Mutating a minibinder against a Schleiferilactobacillus phosphoesterase

Our target is a phosphoesterase from Schleiferilactobacillus, or possibly one domain of it. The site is built mostly from loops, with hydrophobic side chains set among charged ones.

Here is the target: MKAMVVSDTHGDREILAKILDHFQDQVDAFFYCGDSELPASDPLWQSYYAVRGNMDFDADYPMARVEHVKGFTVYETHGHRLGVSMGTAKLEEHAQAVNADCAFYGHTHALEAHMNGPLLVLNPGSISQPRSYQQYGGTCAVVTMAATQAAVTFYDRALHPIPELAQSFAR

And here is the starting binder, 63 residues long: GMTNEEIYNLLKELYETSYLAFLYAVVRLTNAAEEEMDEDTFEYIYDVADELDEEHGRGLFKH

Modelled complex:
């Protein structure tokens, strides 16, 4: 499975359209981890699996999603309600309860990837307002999941890979 | 920082006066609790917000 993961655009609709146009033939799915500040009815959400962030005041967004892509299960939430700024334990418990292979979250604007057993936990960072690795001007991520490996490639706003941030894990 | 009584009274007053001001107050108060690593206050703010918003059936803060 290959998935594009984007979060925390805070009104930057144009970058979401740019990412979609660039990656639509390269990935199997698009995930948006919340805080778009767009209405839940935006046509972009026909192409992205979007969730509600803490700055999204539209009750038509789901708080979380469970998606099945190429035989992998993805748990997606913004994570604000689960207190992800104070640790990811509650997020990981929710993902494990649905037997997820990936947990995608946002909110912190700080990119992060780690394994909890076979579970990949990923924050793509903010594409618009990063709080970590700010020299790159904002990030999104491509996740590649296989039976025995997980890999994460981060991209900048020009959609160039950032090789020093890439990570690979055994699973 | 604010006591739980002060948080409740503020959020209730804003909820009754301006729904938009209430929504932004929840964001600002929870962000501040997160910066202080104050899990108890963080959970209390969301519990109050969920209770107040449930009375109007909007459901924005449900788990």
């Amino acid at each position: 499975m290959k998935a594009m993961v984007v979060s925390d655009t805070h009104g930057d609709r144009e970058i979401l359209a740019k990412i979609l146009d660039h990656f639509q033939d390269q990935v199997d799915a698009f995930f948006y981890c919340g805080d778009s500040e767009l209405p839940a009815s935006d046509p972009l959400w026909q192409s992205y699996y979007a969730v509600r962030g803490n700055m999204d005041f539209d009750a038509d967004y789901p708080m979380a999603r469970v998606e099945h892509v190429k035989g992998f299960t993805v748990y997606e939430t913004h994570g604000h309600r689960l207190g992800v700024s104070m640790g990811t334990a509650k997020l990981e418990e929710h993902a494990q309860a649905v037997n997820a292979d990936c947990a995608f979250y946002g909110h912190t604007h700080a990119l992060e990837a780690h394994m909890n057993g076979p579970l990949l936990v990923l924050n793509p960072g903010s594409i618009s307002q990063p709080r970590s690795y700010q020299q790159y001007g904002g990030t999104c991520a491509v996740v590649t999941m296989a039976a025995t490996q997980a890999a994460v490639t981060f991209y900048d706003r020009a959609l160039h890979p950032i090789p020093e941030l890439a990570q690979s894990f055994a699973r | 920082g604010m006591t739980n009584e002060e948080i409740y009274n503020l959020l209730k007053e804003l909820y009754e006066t301006s729904y938009l001001a209430f929504l932004y107050a929840v964001v600002r108060l929870t962000n501040a609790a997160e910066e202080e690593m104050d899990e108890d206050t963080f959970e209390y703010i969301y519990d109050v917000a969920d209770e107040l918003d449930e009375e109007h059936g909007r459901g924005l803060f449900k788990h």

The binder meets the site through its second and third helices, the loop between them, and its tail. Every structure is computed, and every verdict on binding comes from a prediction about the interface rather than a measurement.

1. We begin with V27L, D38N and R58Y. V27, in helix 2, rests against target M55 and F57, while loop residues D38 and R58 graze target M86 and A59, respectively. The prediction for this pairing is highly unfavorable, and no reliable pose emerges. Leucine may crowd position 27, but we cannot separate the three mutations.

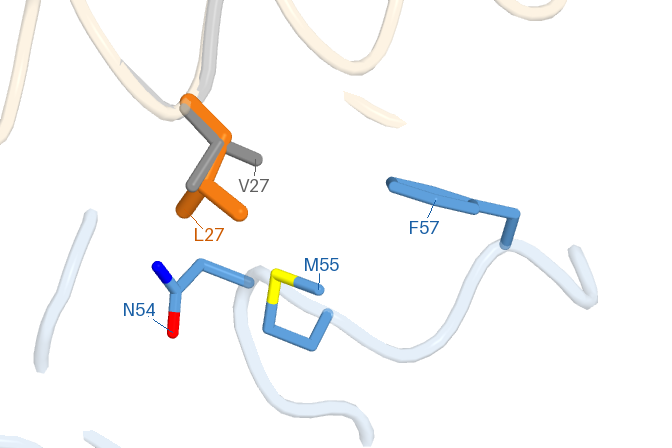
V27L overlaid on the earlier pose, with the old side chain gray, the new one orange, and target N54, M55 and F57 blue. In every panel, a dashed line is a polar contact in that particular model; the discussion ignores those that don't recur across predictions.

2. Now look at E34N, E39V and Y46L. E34, in helix 2, hydrogen-bonds to target S85 and H107. In helix 3, E39 touches target M86 and pairs with target K90, while Y46 lies against target R81. The predicted call is sharply reduced binding. The binder cannot be placed with confidence, perhaps because several supports change together.

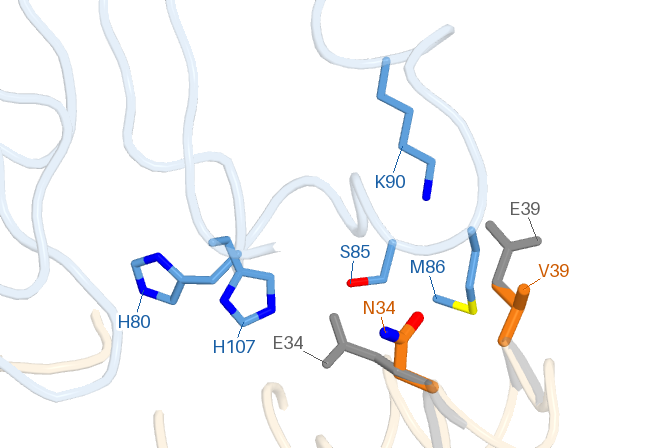
E34N and E39V on the earlier pose, near target S85, M86, K90 and H107.

3. E39R and E43N remove both helix 3 salt bridges to target K90. In this mutant, the binder's predicted hold is about unchanged. R39 keeps touching target M86 and hydrogen-bonds to its backbone, while N43 only brushes target K90. Those bridges may be dispensable, or the new bond may compensate. We keep the starting design.

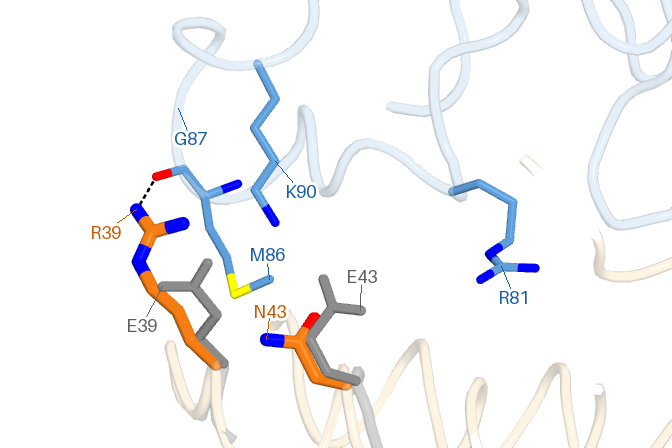
E39R and E43N beside target R81, M86 and K90.

4. V27Y enlarges the valine against target M55 and F57, and Y46Q takes the ring away from target R81. With these mutations, the interaction is predicted to be strongly disfavored. There is no dependable pose to inspect, so crowding and lost aromatic packing both remain possible.

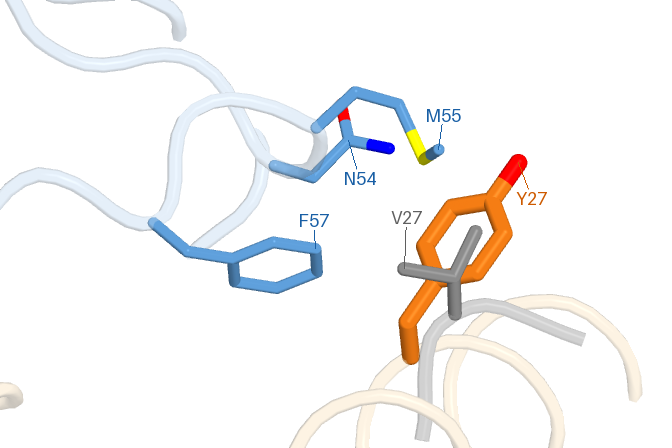
V27Y with target N54, M55 and F57.

5. Next come N31V, L60V and F61M. N31, in helix 2, skims target N54 and H107. In the tail, L60 contacts target F57 and A59, and the backbones of L60 and F61 hydrogen-bond to target R52 and R81, respectively. Carrying these mutations, the binder is predicted to be badly impaired relative to the running best. Its placement is uncertain; the new side chains may seat the tail poorly.

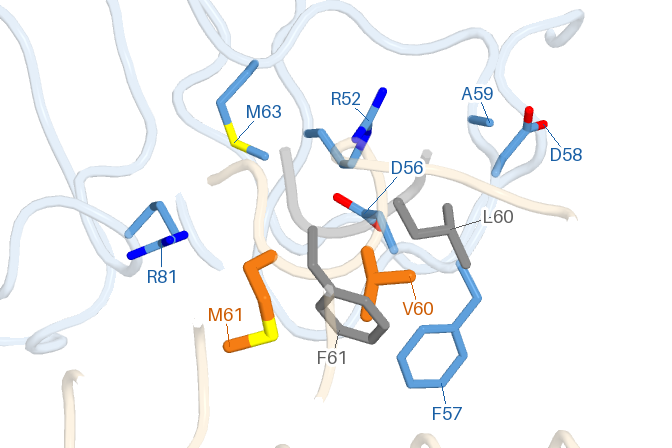
L60V and F61M on the earlier pose, near target R52, F57, A59 and R81.

6. R58K changes a tail residue that scarcely reaches target A59. Note that this is expected to leave the complex essentially unchanged. Lysine keeps both the charge and the marginal contact, which probably explains why. We leave it behind.

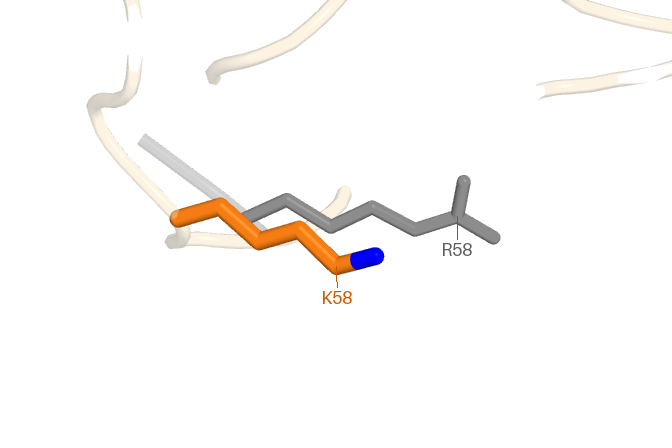
R58K, with no target residue close enough to draw.

7. G59S adds a small side chain to the tail, where glycine grazes target R52. The prediction is favorable, making this the running best. Serine itself still hardly touches R52, but binder L60 now rests against that arginine. Serine is less flexible than glycine, so it may steady the tail.

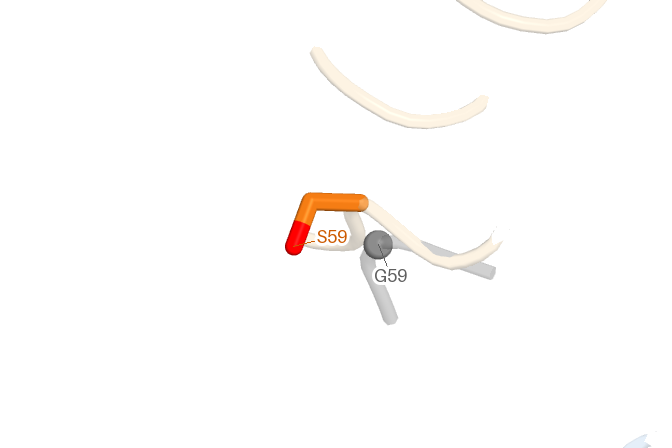
G59S, with no target residue within drawing range.

8. We turn to N31D, which puts a charge where asparagine skims target N54 and H107. The predicted call is no real effect on binding. Aspartate makes the same faint contacts, suggesting a peripheral position, and is not kept.

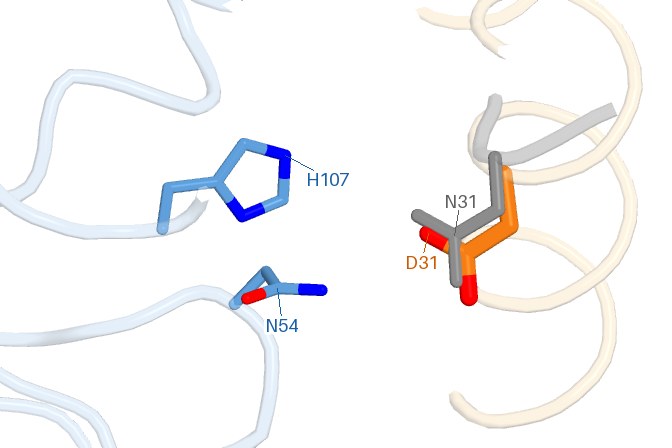
N31D beside target N54 and H107.

9. N31R changes that same asparagine, while E39R reverses the charge beside target M86 and K90. Here the modelled hold on the target stays about the same, and neither mutation is kept. R31 brushes target M55, and R39 touches target M86 with its charge near K90. New contacts may offset that repulsion: binder E43 pairs with target R81, and binder H63 meets target T77.

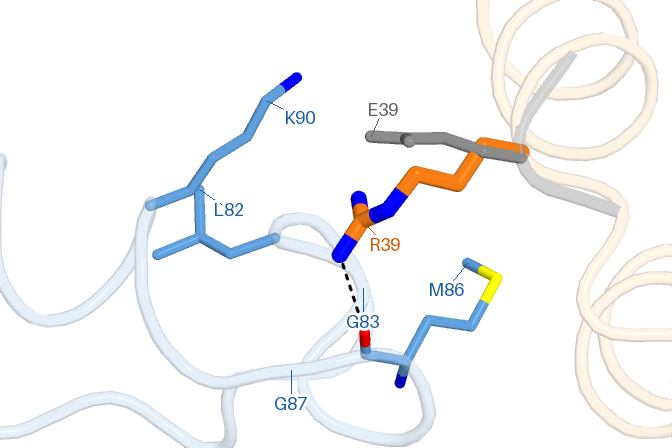
E39R near target G83, M86 and K90.

10. Y46V and F61Y alter two partners of target R81, one through packing and the other through a backbone hydrogen bond. Under this pair of mutations, the interaction is expected to be heavily disfavored. No trustworthy pose results. Losing the ring at 46 would fit the earlier mutants, though the added hydroxyl at 61 could also matter.

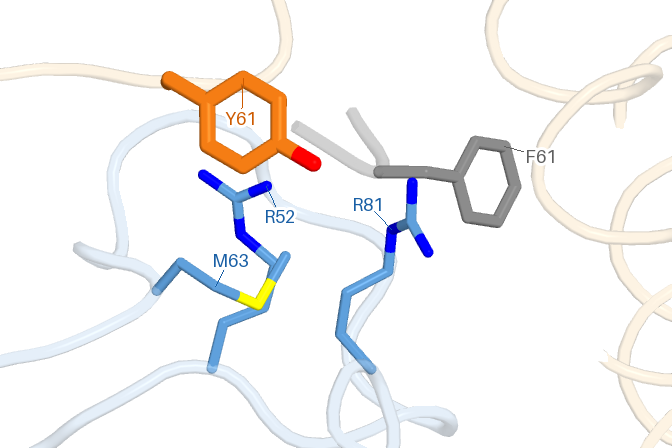
F61Y on the earlier pose, with target R52, M63 and R81.

11. Now take E39K with H63I. E39 contacts target M86 and K90, while the terminal H63 lies against target M63, R81 and L82 and hydrogen-bonds to target Y75. Carrying both, the binder improves in predicted binding and becomes the running best. K39 loses the salt bridge but still touches target M86. I63 gives up the hydrogen bond and extends its packing to target A64. Isoleucine plausibly suits this largely hydrophobic patch, although neither mutation is tested alone.

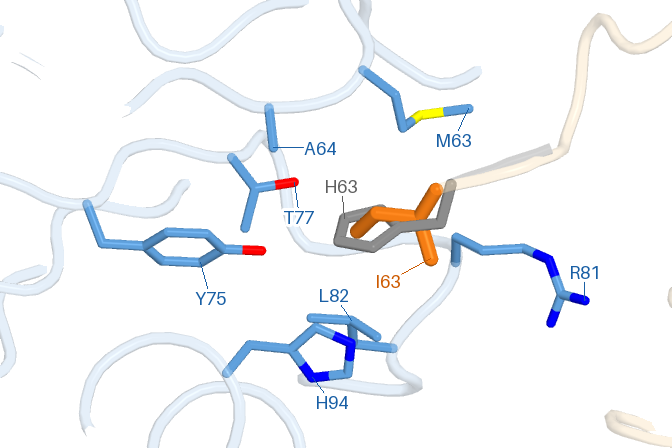
H63I among target M63, A64, Y75, R81 and L82.

12. Consider V27I, Y46W and D50Q. V27 sits on target M55 and F57; in helix 3, Y46 leans on target R81 and D50 forms a salt bridge with it. This set is expected to weaken the complex greatly. I27 keeps its partners and W46 adds target H80, but Q50 offers R81 only a hydrogen bond, and binder I63 loses target M63 and L82. Despite some gains elsewhere, extra bulk or the lost charge may unsettle the region around R81.

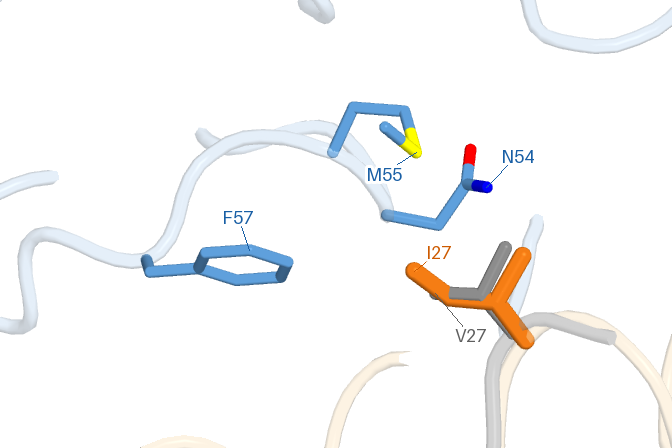
V27I against target N54, M55 and F57.

13. Here we have N4D, M37Y and L60F. N4, in helix 1, has no steady target contact; loop residue M37 touches target M86; and L60 lies against target R52, F57 and A59. The computed verdict is favorable, and all three join the running best. The contact partners stay the same, so they do not explain the gain. Aromatic rings may simply cover those surfaces better.

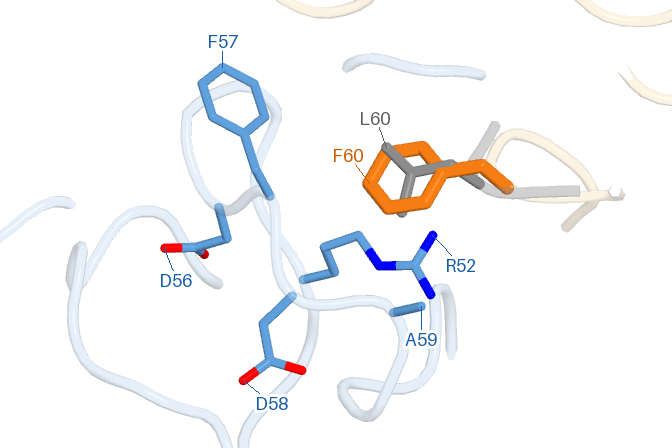
L60F with target R52, F57 and A59.

14. Let us look at E43D, F60Y and I63L. E43 pairs with target K90, F60 contacts target R52, F57 and A59, and I63 covers the patch around target M63. The predicted call is little change in binding, so none is adopted. D43 keeps the salt bridge, Y60 trades target F57 for a hydrogen bond to the target D56 backbone, and L63 trades target A64 for H94. Binder V27 also loses target M55. Gains and losses may roughly cancel.

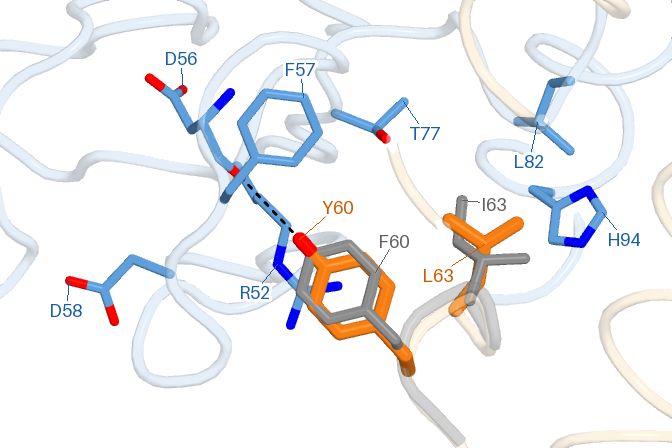
I63L and F60Y near target R52, D56, F57, L82 and H94.

15. V27H and F60R put polar side chains in place of two hydrophobic partners of target F57, while D50W replaces the acid paired with target R81. In this mutant, the predicted hold is far weaker, with no convincing pose. Poorer hydrophobic packing and the missing salt bridge are both plausible causes.

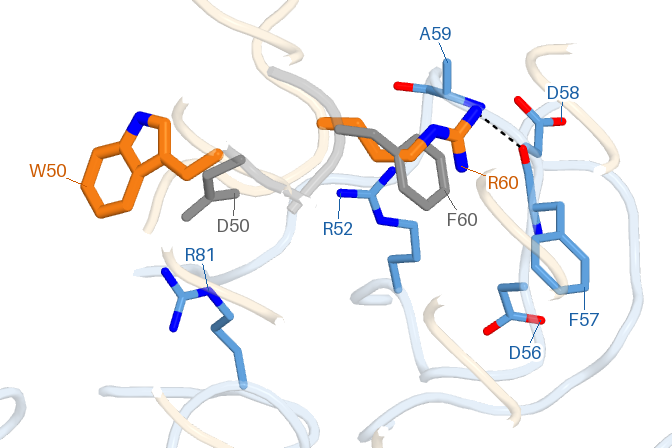
F60R and D50W with target R52, F57, A59 and R81.

16. Next are L20F, K39A and F42Q. L20, in helix 2, touches target F57; K39 and F42, in helix 3, meet target M86, with F42 also reaching target G83. With these mutations, the modelled interaction is disfavored. F20 and A39 keep their partners, but Q42 loses G83. Binder Y24, V27 and Y37 lose target F57, M55 and M86, respectively, although new contacts form with target H80 and T77. This suggests a shift that loosens the hydrophobic packing.

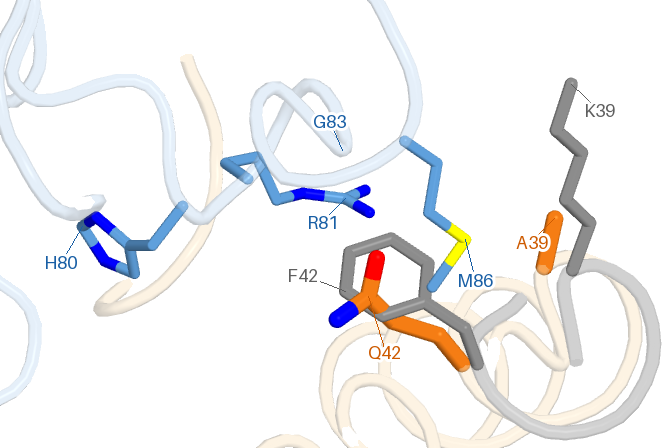
F42Q and K39A beside target R81, G83 and M86.

17. Now take N31Q, E34Y and Y46E. N31 grazes target N54 and H107, E34 touches target S85 and hydrogen-bonds to H107, and Y46 rests on target R81. Carrying these, the binder is predicted to be severely impaired relative to the running best, and has no reliable pose. An acid near R81 might seem attractive, but it may not replace the ring, and the loss of E34 could matter as much.

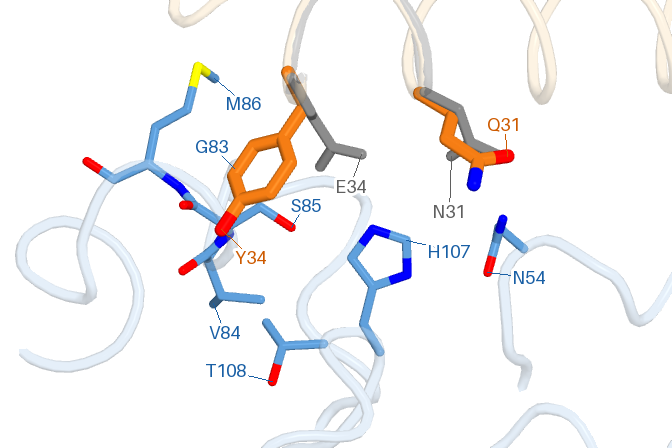
E34Y and N31Q on the earlier pose, near target N54, S85 and H107.

The best design overall is mutant 13, which carries N4D, M37Y, E39K, G59S, L60F and H63I. Its interface is modelled with confidence, and its predicted binding is far better than the starting design's.

Here is its sequence: GMTDEEIYNLLKELYETSYLAFLYAVVRLTNAAEEEYDKDTFEYIYDVADELDEEHGRSFFKI

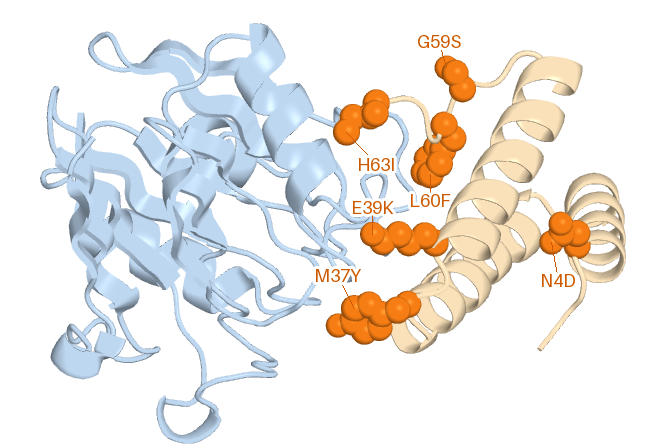
The final complex, with the target pale blue, the binder pale orange and the mutated side chains as orange spheres.

So what does this target want? The predictions favor hydrophobic cover for target F57 and its neighbors, supplied by binder L20, L23, Y24, V27 and F60. Around target M86 they favor binder Y37 and F42, with a long side chain of either charge at 39. Target R81 takes a tyrosine at binder position 46, an acid at 50 and a backbone hydrogen bond from F61, while binder E34 hydrogen-bonds to target H107. In the tail, serine at 59 is the only gain isolated by a single mutation, and a branched hydrophobic residue appears to suit 63.

The salt bridges to target K90 look optional, and binder positions 31 and 58 tolerate modest changes. The predictions argue against enlarging V27, replacing E34, Y46, D50 or F61, and putting strongly polar residues at 42 or 60. Each of those warnings comes from combined mutations, so the share belonging to any one position remains an inference.